The target is a bacterial cupin domain protein: MLIDFEQLDETEIKNFYGGTQSTYARMFADESNRIMRGRLAPGASIGPHTHETGSEIIFILSGTGKAFCGGATEALTPGMCHYCPKGHTHSLTADGAEALVFFAVVPQQ

The starting binder is a 115-residue nanobody (VHH): QLQLVESGGGLVQAGGSMRLSCAASRNIFGLTMGWHRQAPGKQRELVAKIIEVVTEYADSVKGRFTISRDNTKNTVYLQMNSLKVEDTAVYYCAAYNTATKADYWGQGTQVTVSS

Here is the predicted structure of the unmutated complex.
């Protein structure tokens, strides 16, 4: 199966998990995974949330940001991978001058 | 393959309330879920959609209808309040692989609102 994100429409998710501004996402999901390419404009965020039935894996494609996970702040730059284990709470913020663009998977566990 | 089965439809008087349920045959964990309706002689239209906790509504139902989901029960709900004769339709549960195009459909449940 090929997921070509360029063939998917971008969906605006306003104030995702109580964050600021919007998350713009191109998504595919089935019963096993949610798979997306997302972007956050400068200063936008995805608010704190807990992954109860899976984990989240976020690979940074461009821009810079921060994740808060497990009581720690993680500075994120392109090529880094943020991993939120099952049962953990995390958030994501774009803190650079450019959009934070990322690839993310939420696998069922 | 994912199967969706709607229930809770029937006859209701205008101004009344009704709750629809949609049971999924498999885990709906990461899926966007929605409700559509088709009135006699009209095109099927989106009524409500839920992406995780974020909800969207057709203008005609805002403030009257509420979509919700319970992932532990693989169930989606539509609470319909202040029903109008114009809400008479077959209501379909839908699931979305891509959040923008419905990929899975239930068989529908009839909702009839009498004056």
């Amino acid at each position: 199966m090929l997921i070509d994100f360029e063939q998917l429409d971008e969906t605006e998710i306003k104030n995702f998990y109580g964050g600021t501004q919007s998350t713009y996402a191109r998504m595919f999901a089935d019963e096993s995974n949610r798979i997306m390419r997302g972007r956050l404009a400068p200063g936008a965020s995805i608010g704190p949330h807990t992954h109860e039935t899976g984990s989240e894996i976020i690979f940074i494609l461009s821009g810079t940001g921060k994740a808060f996970c497990g009581g720690a702040t993680e500075a994120l730059t392109p090529g880094m991978c943020h991993y939120c284990p099952k049962g953990h709470t995390h958030s994501l913020t774009a803190d650079g001058a450019e959009a934070l663009v990322f690839f993310a998977v939420v696998p069922q566990q | 393959q994912l199967q969706l089965v709607e229930s809770g439809g029937g006859l209701v008087q205008a101004g009344g309330s009704m709750r629809l349920s949609c049971a999924a045959s498999r885990n709906i964990f990461g899926l966007t879920m929605g409700w559509h309706r088709q009135a006699p002689g009209k095109q099927r239209e989106l009524v409500a959609k839920i992406i995780e906790v974020v909800t969207e509504y057709a203008d005609s139902v805002k403030g009257r209808f509420t979509i919700s989901r319970d992932n532990t029960k693989n169930t989606v709900y539509l609470q319909m309040n202040s029903l109008k004769v114009e809400d008479t339709a077959v209501y379909y549960c839908a699931a979305y692989n891509t959040a923008t195009k419905a990929d899975y459909w239930g068989q529908g449940t009839q909702v009839t609102v009498s004056s």

The site combines target strands, bearing Ile13, Met27, Phe28, Ala29 and Arg34, with loops bearing Phe16, Tyr17, Glu31 and Gln108. Numbering runs sequentially along each chain, with no antibody scheme. All structures here are computed, and every verdict on binding is a prediction from a modeled interface rather than a measurement.

## Trial 1: Asp103Tyr

Asp103Tyr, in CDR3, is a poorer predicted binder than the parent, meaning the best design so far, here the starting nanobody. Neither can be placed reliably on the target, so contacts cannot explain the difference.

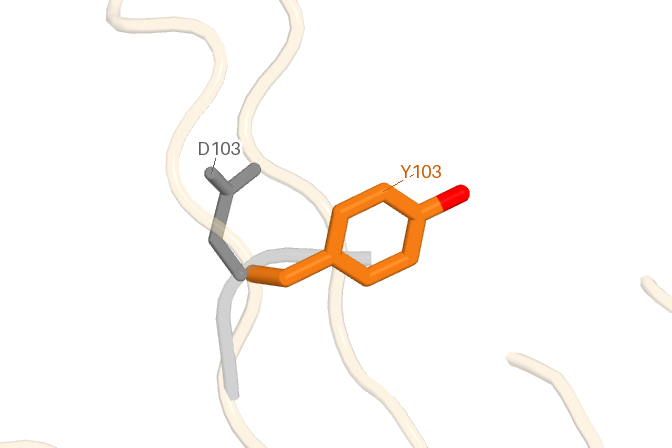
Asp103Tyr, with the old binder laid onto the new pose, shows the old side chain in gray and the new in orange, while target residues, blue in close-ups, are too distant to appear. The close-ups each come from a single predicted structure, whose polar contacts are dashed; the discussion ignores those that don't recur across predictions.

## Trial 2: Gly30Leu

Gly30Leu is predicted to bind far better and becomes the parent. The nanobody now has a well-defined pose, in which this CDR1 leucine rests against target Ser32, Asn33 and Gln108 and makes a backbone hydrogen bond to target Arg34. Leucine probably helps by filling space that glycine leaves empty, and it may also make the loop less flexible.

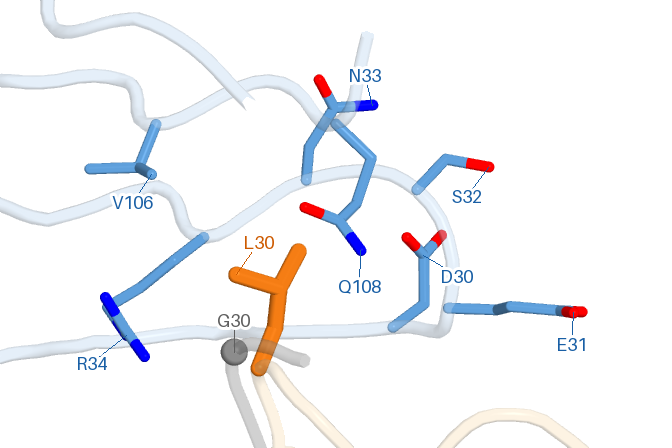
Gly30Leu is shown with target Asp30 through Arg34, Val106 and Gln108.

## Trial 3: Tyr96Pro

The calculation strongly disfavors Tyr96Pro. This CDR3 tyrosine has no consistent contact with the target, yet the pose becomes uncertain with proline. Proline restricts the backbone and lacks an amide hydrogen, so it may distort the loop.

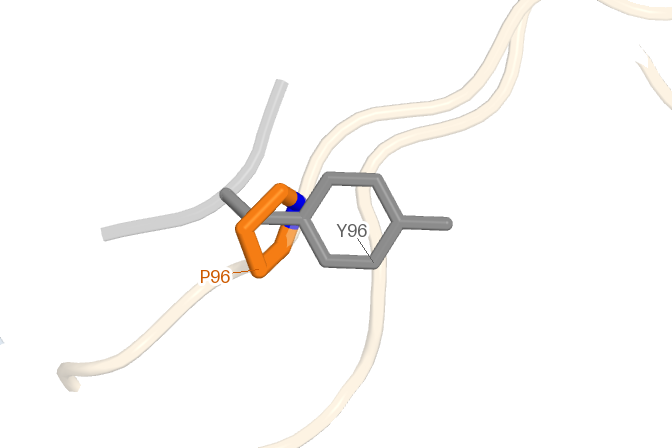
Tyr96Pro appears with no target residue close enough to draw.

## Trial 4: Arg26Lys

Arg26Lys is predicted to be neutral, and the parent keeps arginine. In CDR1, arginine grazes target Glu31, while lysine lies against it more fully and retains the positive charge. Elsewhere, binder Ile51 and Val54 lose their packing against target Met27 and Phe16, respectively, which may offset any gain.

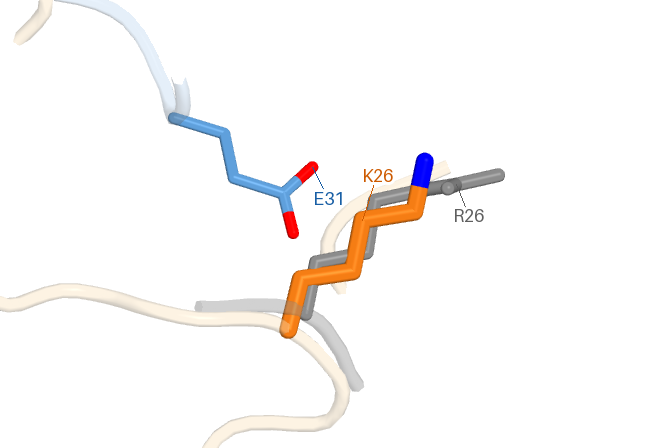
Arg26Lys is shown beside target Glu31.

## Trial 5: Thr98Leu

Thr98Leu, in CDR3, is predicted to bind worse. Threonine only brushes target Leu8 and Met27, whereas leucine presses against target Leu8 and Phe28. However, binder Ile51 loses its contact with target Met27, so accommodating the larger side chain may disturb the fit of CDR2.

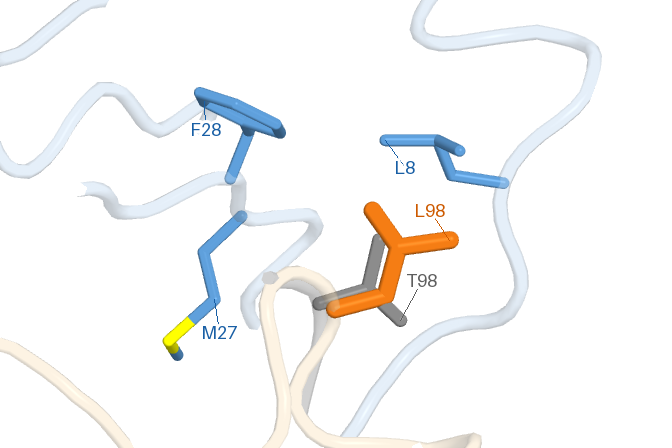
Thr98Leu is drawn with target Leu8, Met27 and Phe28.

## Trial 6: Ile51Phe

Ile51Phe is predicted to be beneficial and is carried forward. Where isoleucine meets only target Met27, this CDR2 phenylalanine spans target Ile13, Phe16, Met27 and Arg34. A broad aromatic ring seems well suited to this largely nonpolar patch. In CDR3, Thr100 gains a hydrogen bond to target Asp9, while binder Ala99 loses contact with target Met27.

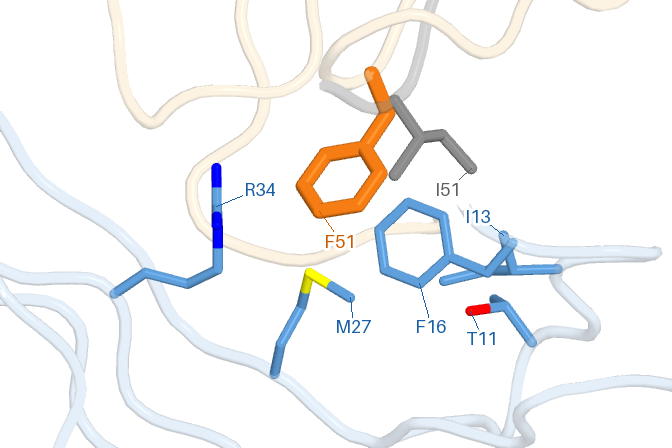
Ile51Phe is shown among target Thr11, Ile13, Phe16, Met27 and Arg34.

## Trial 7: Phe29Val

Phe29Val gives a better predicted binder and joins Gly30Leu + Ile51Phe in the parent. The CDR1 phenylalanine skims target Arg34, Thr53 and Gln108, whereas valine settles against Gln108 alone. The smaller residue may simply be easier to accommodate here.

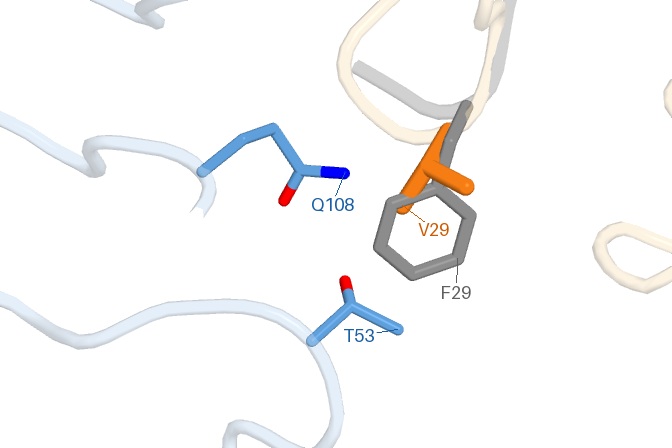
Phe29Val appears with target Thr53 and Gln108.

## Trial 8: Glu52Lys

Glu52Lys is predicted to be severely damaging. In the parent, this CDR2 glutamate lies against target Phe16 and Arg34, hydrogen-bonds to target Tyr17 and forms a salt bridge with Arg34. With lysine, no reliable pose remains, probably because a positive charge now faces the target's arginine.

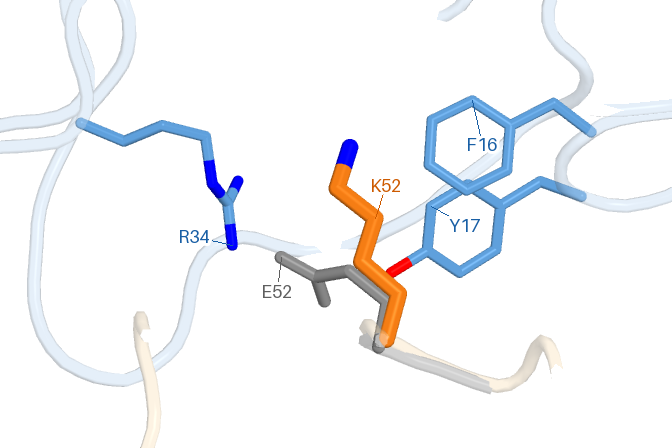
Glu52Lys is laid onto the parent's pose, with target Phe16, Tyr17 and Arg34.

## Trial 9: Val29Asn

Val29Asn is predicted to be tolerated without gain, so valine stays. Packing against target Gln108 gives way to glancing contacts with target Arg34, Thr53 and Gln108, and binder Leu30 loses target Ser32. Phenylalanine makes the same light contacts but fares worse than valine, suggesting that size matters more than polarity here.

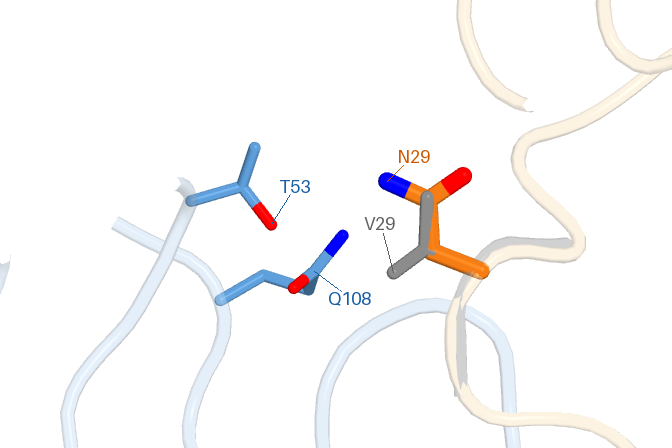
Val29Asn is drawn with target Thr53 and Gln108.

## Trial 10: Val54Pro

Val54Pro is disfavored by the calculation. The CDR2 valine rests on target Phe16, but proline makes no lasting contact. Binder Val53 also loses target Tyr17, and binder Thr100 loses its hydrogen bond to target Asp9, although binder Ala99 regains target Met27. Proline may bend CDR2 away from the target's aromatic pair.

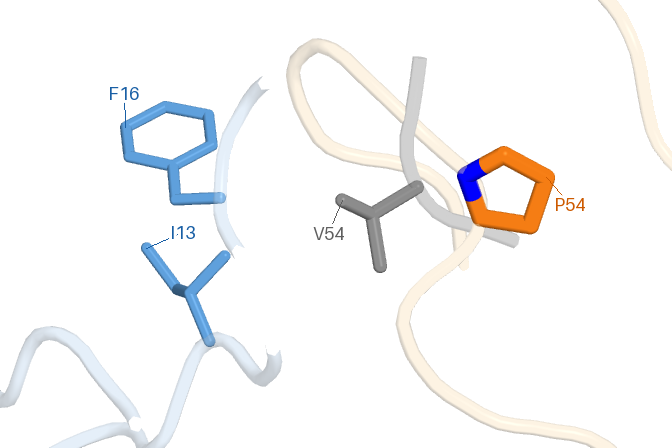
Val54Pro is shown with target Ile13 and Phe16.

## Trial 11: Leu30His

Leu30His is a far poorer predicted binder. In this parent, leucine contacts target Ser32, Asn33, Arg34, Val106 and Gln108. Histidine keeps the packing against Asn33, Arg34 and Val106 and hydrogen-bonds to the target backbone at Val106 and Gln108. But the backbone hydrogen bond to target Arg34 disappears, as does binder Glu52's packing against that residue. The new polar bonds apparently cannot replace leucine's nonpolar fit.

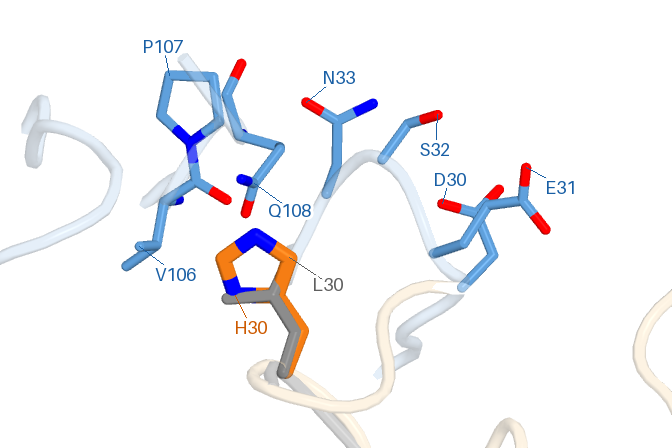
Leu30His appears with target Asp30 through Asn33 and Val106 through Gln108.

## Trial 12: Asn97Asp

Asn97Asp is predicted to be strongly deleterious. Both CDR3 residues lie against target Phe28 and share a backbone-to-backbone hydrogen bond with target Ala29, but only asparagine adds a side-chain bond to that backbone. Aspartate lacks the amide donor and probably puts a negative charge beside a carbonyl oxygen.

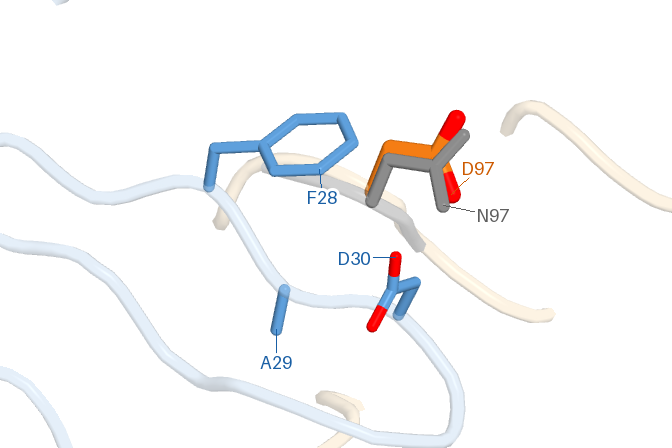
Asn97Asp is drawn with target Phe28, Ala29 and Asp30.

## Trial 13: Tyr96Ala

With Tyr96Ala, the nanobody is predicted to bind worse. Tyrosine grazes target Ala29 in this parent, and alanine has no persistent contact. In CDR1, Asn27 gains packing against target Glu31 while binder Leu30 loses target Val106, hinting that the tyrosine helps position the binding loops.

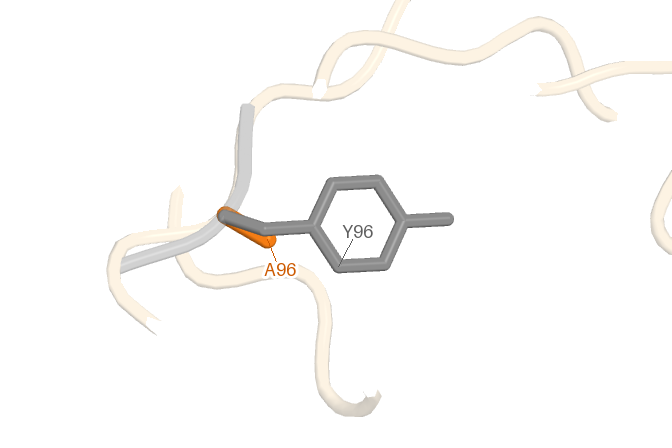
Tyr96Ala is shown with no target residue in drawing range.

## Trial 14: Tyr96Lys

The calculation heavily disfavors Tyr96Lys. Only the faint contact with target Ala29 is lost, which does not explain so large an effect. A flexible, charged side chain may support the loop poorly.

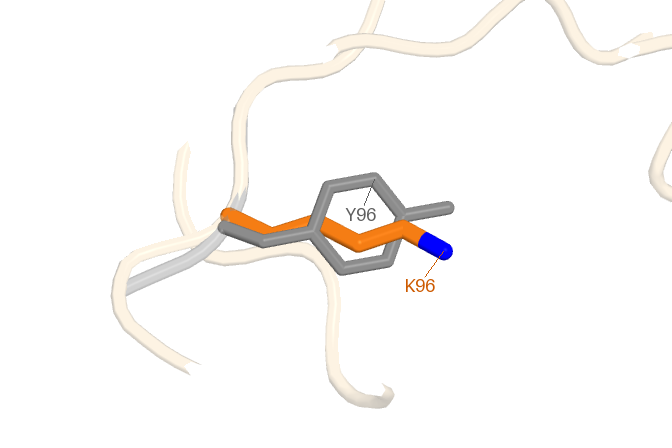
Tyr96Lys appears without target residues, none being near enough.

## Trial 15: Asn27Gln

Asn27Gln is predicted to bind about as well as the parent and is not kept. Both CDR1 residues hydrogen-bond to target Gln108, so either length of amide seems to serve.

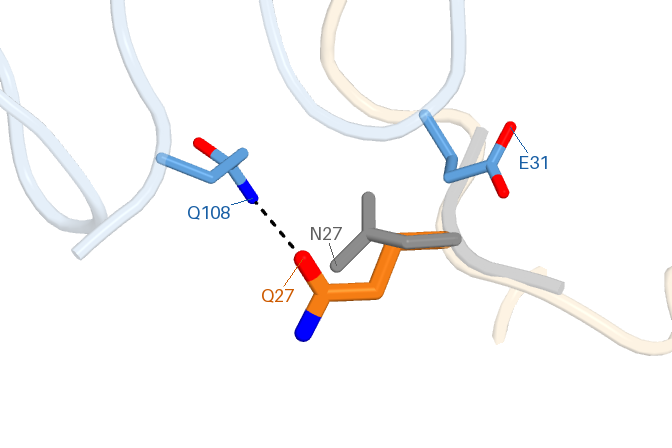
Asn27Gln is shown with target Glu31 and Gln108.

## Trial 16: Phe51Val

Phe51Val is predicted to bind far worse. The ring's packing against target Ile13, Phe16, Met27 and Arg34 shrinks to a light touch on Ile13. Binder Ala99 regains target Met27, but binder Leu30 loses target Val106 and binder Thr100 loses its bond to target Asp9. Like isoleucine, valine appears too small to cover the patch.

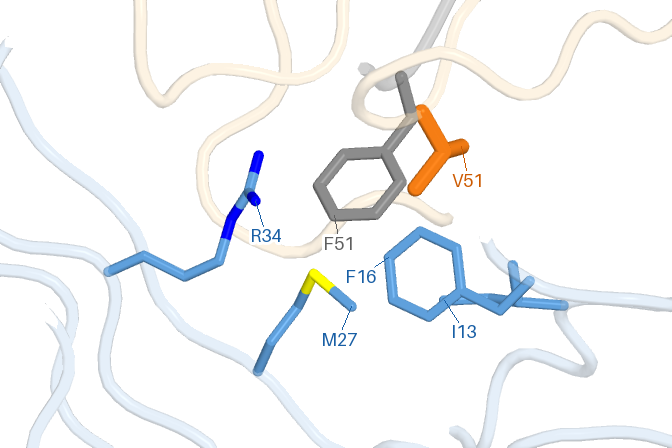
Phe51Val is drawn among target Ile13, Phe16, Met27 and Arg34.

## Trial 17: Glu52Arg

Glu52Arg is predicted to be highly deleterious. Glutamate's salt bridge to target Arg34, hydrogen bond to target Tyr17 and packing against target Phe16 give way to an uncertain pose. Arginine and lysine behave alike, which points to charge reversal, though their greater length may contribute.

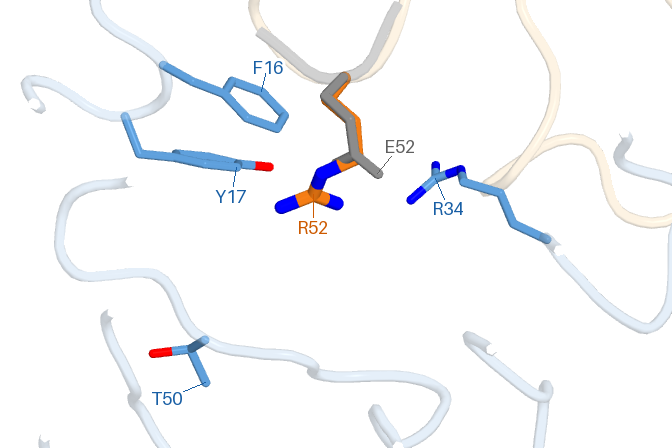
Glu52Arg is laid onto the parent's pose, with target Phe16, Tyr17, Arg34 and Thr50.

## Trial 18: Tyr96Trp

Tyr96Trp yields a poorer predicted binder. Both rings brush target Ala29, and binder Thr98 even gains packing against target Leu8, so the contacts do not explain the result. Since proline, alanine and lysine also fall short, tyrosine may best fit the nanobody's own structure.

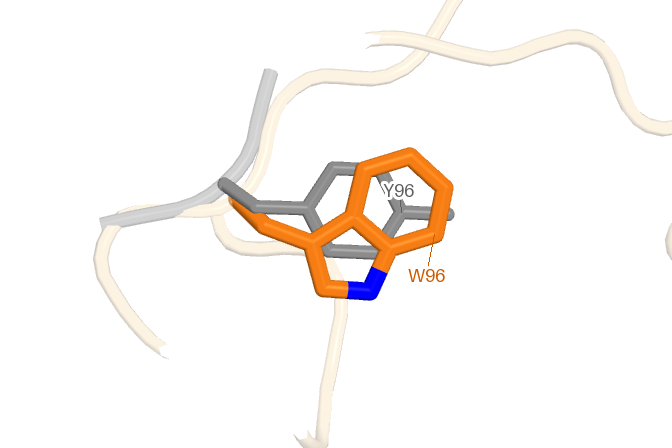
Tyr96Trp is shown with no target residue near enough to include.

## What the predictions favor

The best design overall is Phe29Val + Gly30Leu + Ile51Phe, from trial 7. It has a confidently modeled interface and is predicted to bind far better than the start.

Its sequence is: QLQLVESGGGLVQAGGSMRLSCAASRNIVLLTMGWHRQAPGKQRELVAKIFEVVTEYADSVKGRFTISRDNTKNTVYLQMNSLKVEDTAVYYCAAYNTATKADYWGQGTQVTVSS

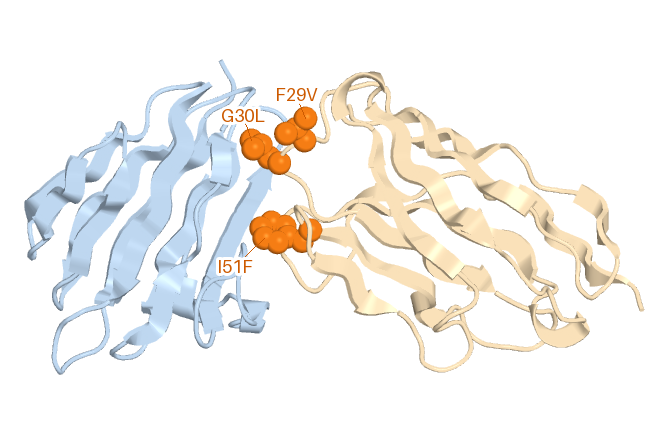
The final complex shows the target in pale blue and the binder in pale orange, with side chains that differ from the start as orange spheres.

The predictions favor a binder that surrounds target Arg34 with a nonpolar leucine at position 30, a broad aromatic ring at 51 and an acidic glutamate at 52. Binder Val53 and Val54 cover target Tyr17 and Phe16, while the amide of binder Asn97 bonds to the target backbone at Ala29. A compact residue suits binder position 29, and tyrosine is preferred at 96 despite its scant contact. Conservative mutations are tolerated at binder positions 26 and 27.

In the binder, the calculation disfavors a positive charge at 52, glycine or histidine at 30, smaller aliphatic residues at 51, aspartate at 97, leucine at 98 and proline at 54 or 96.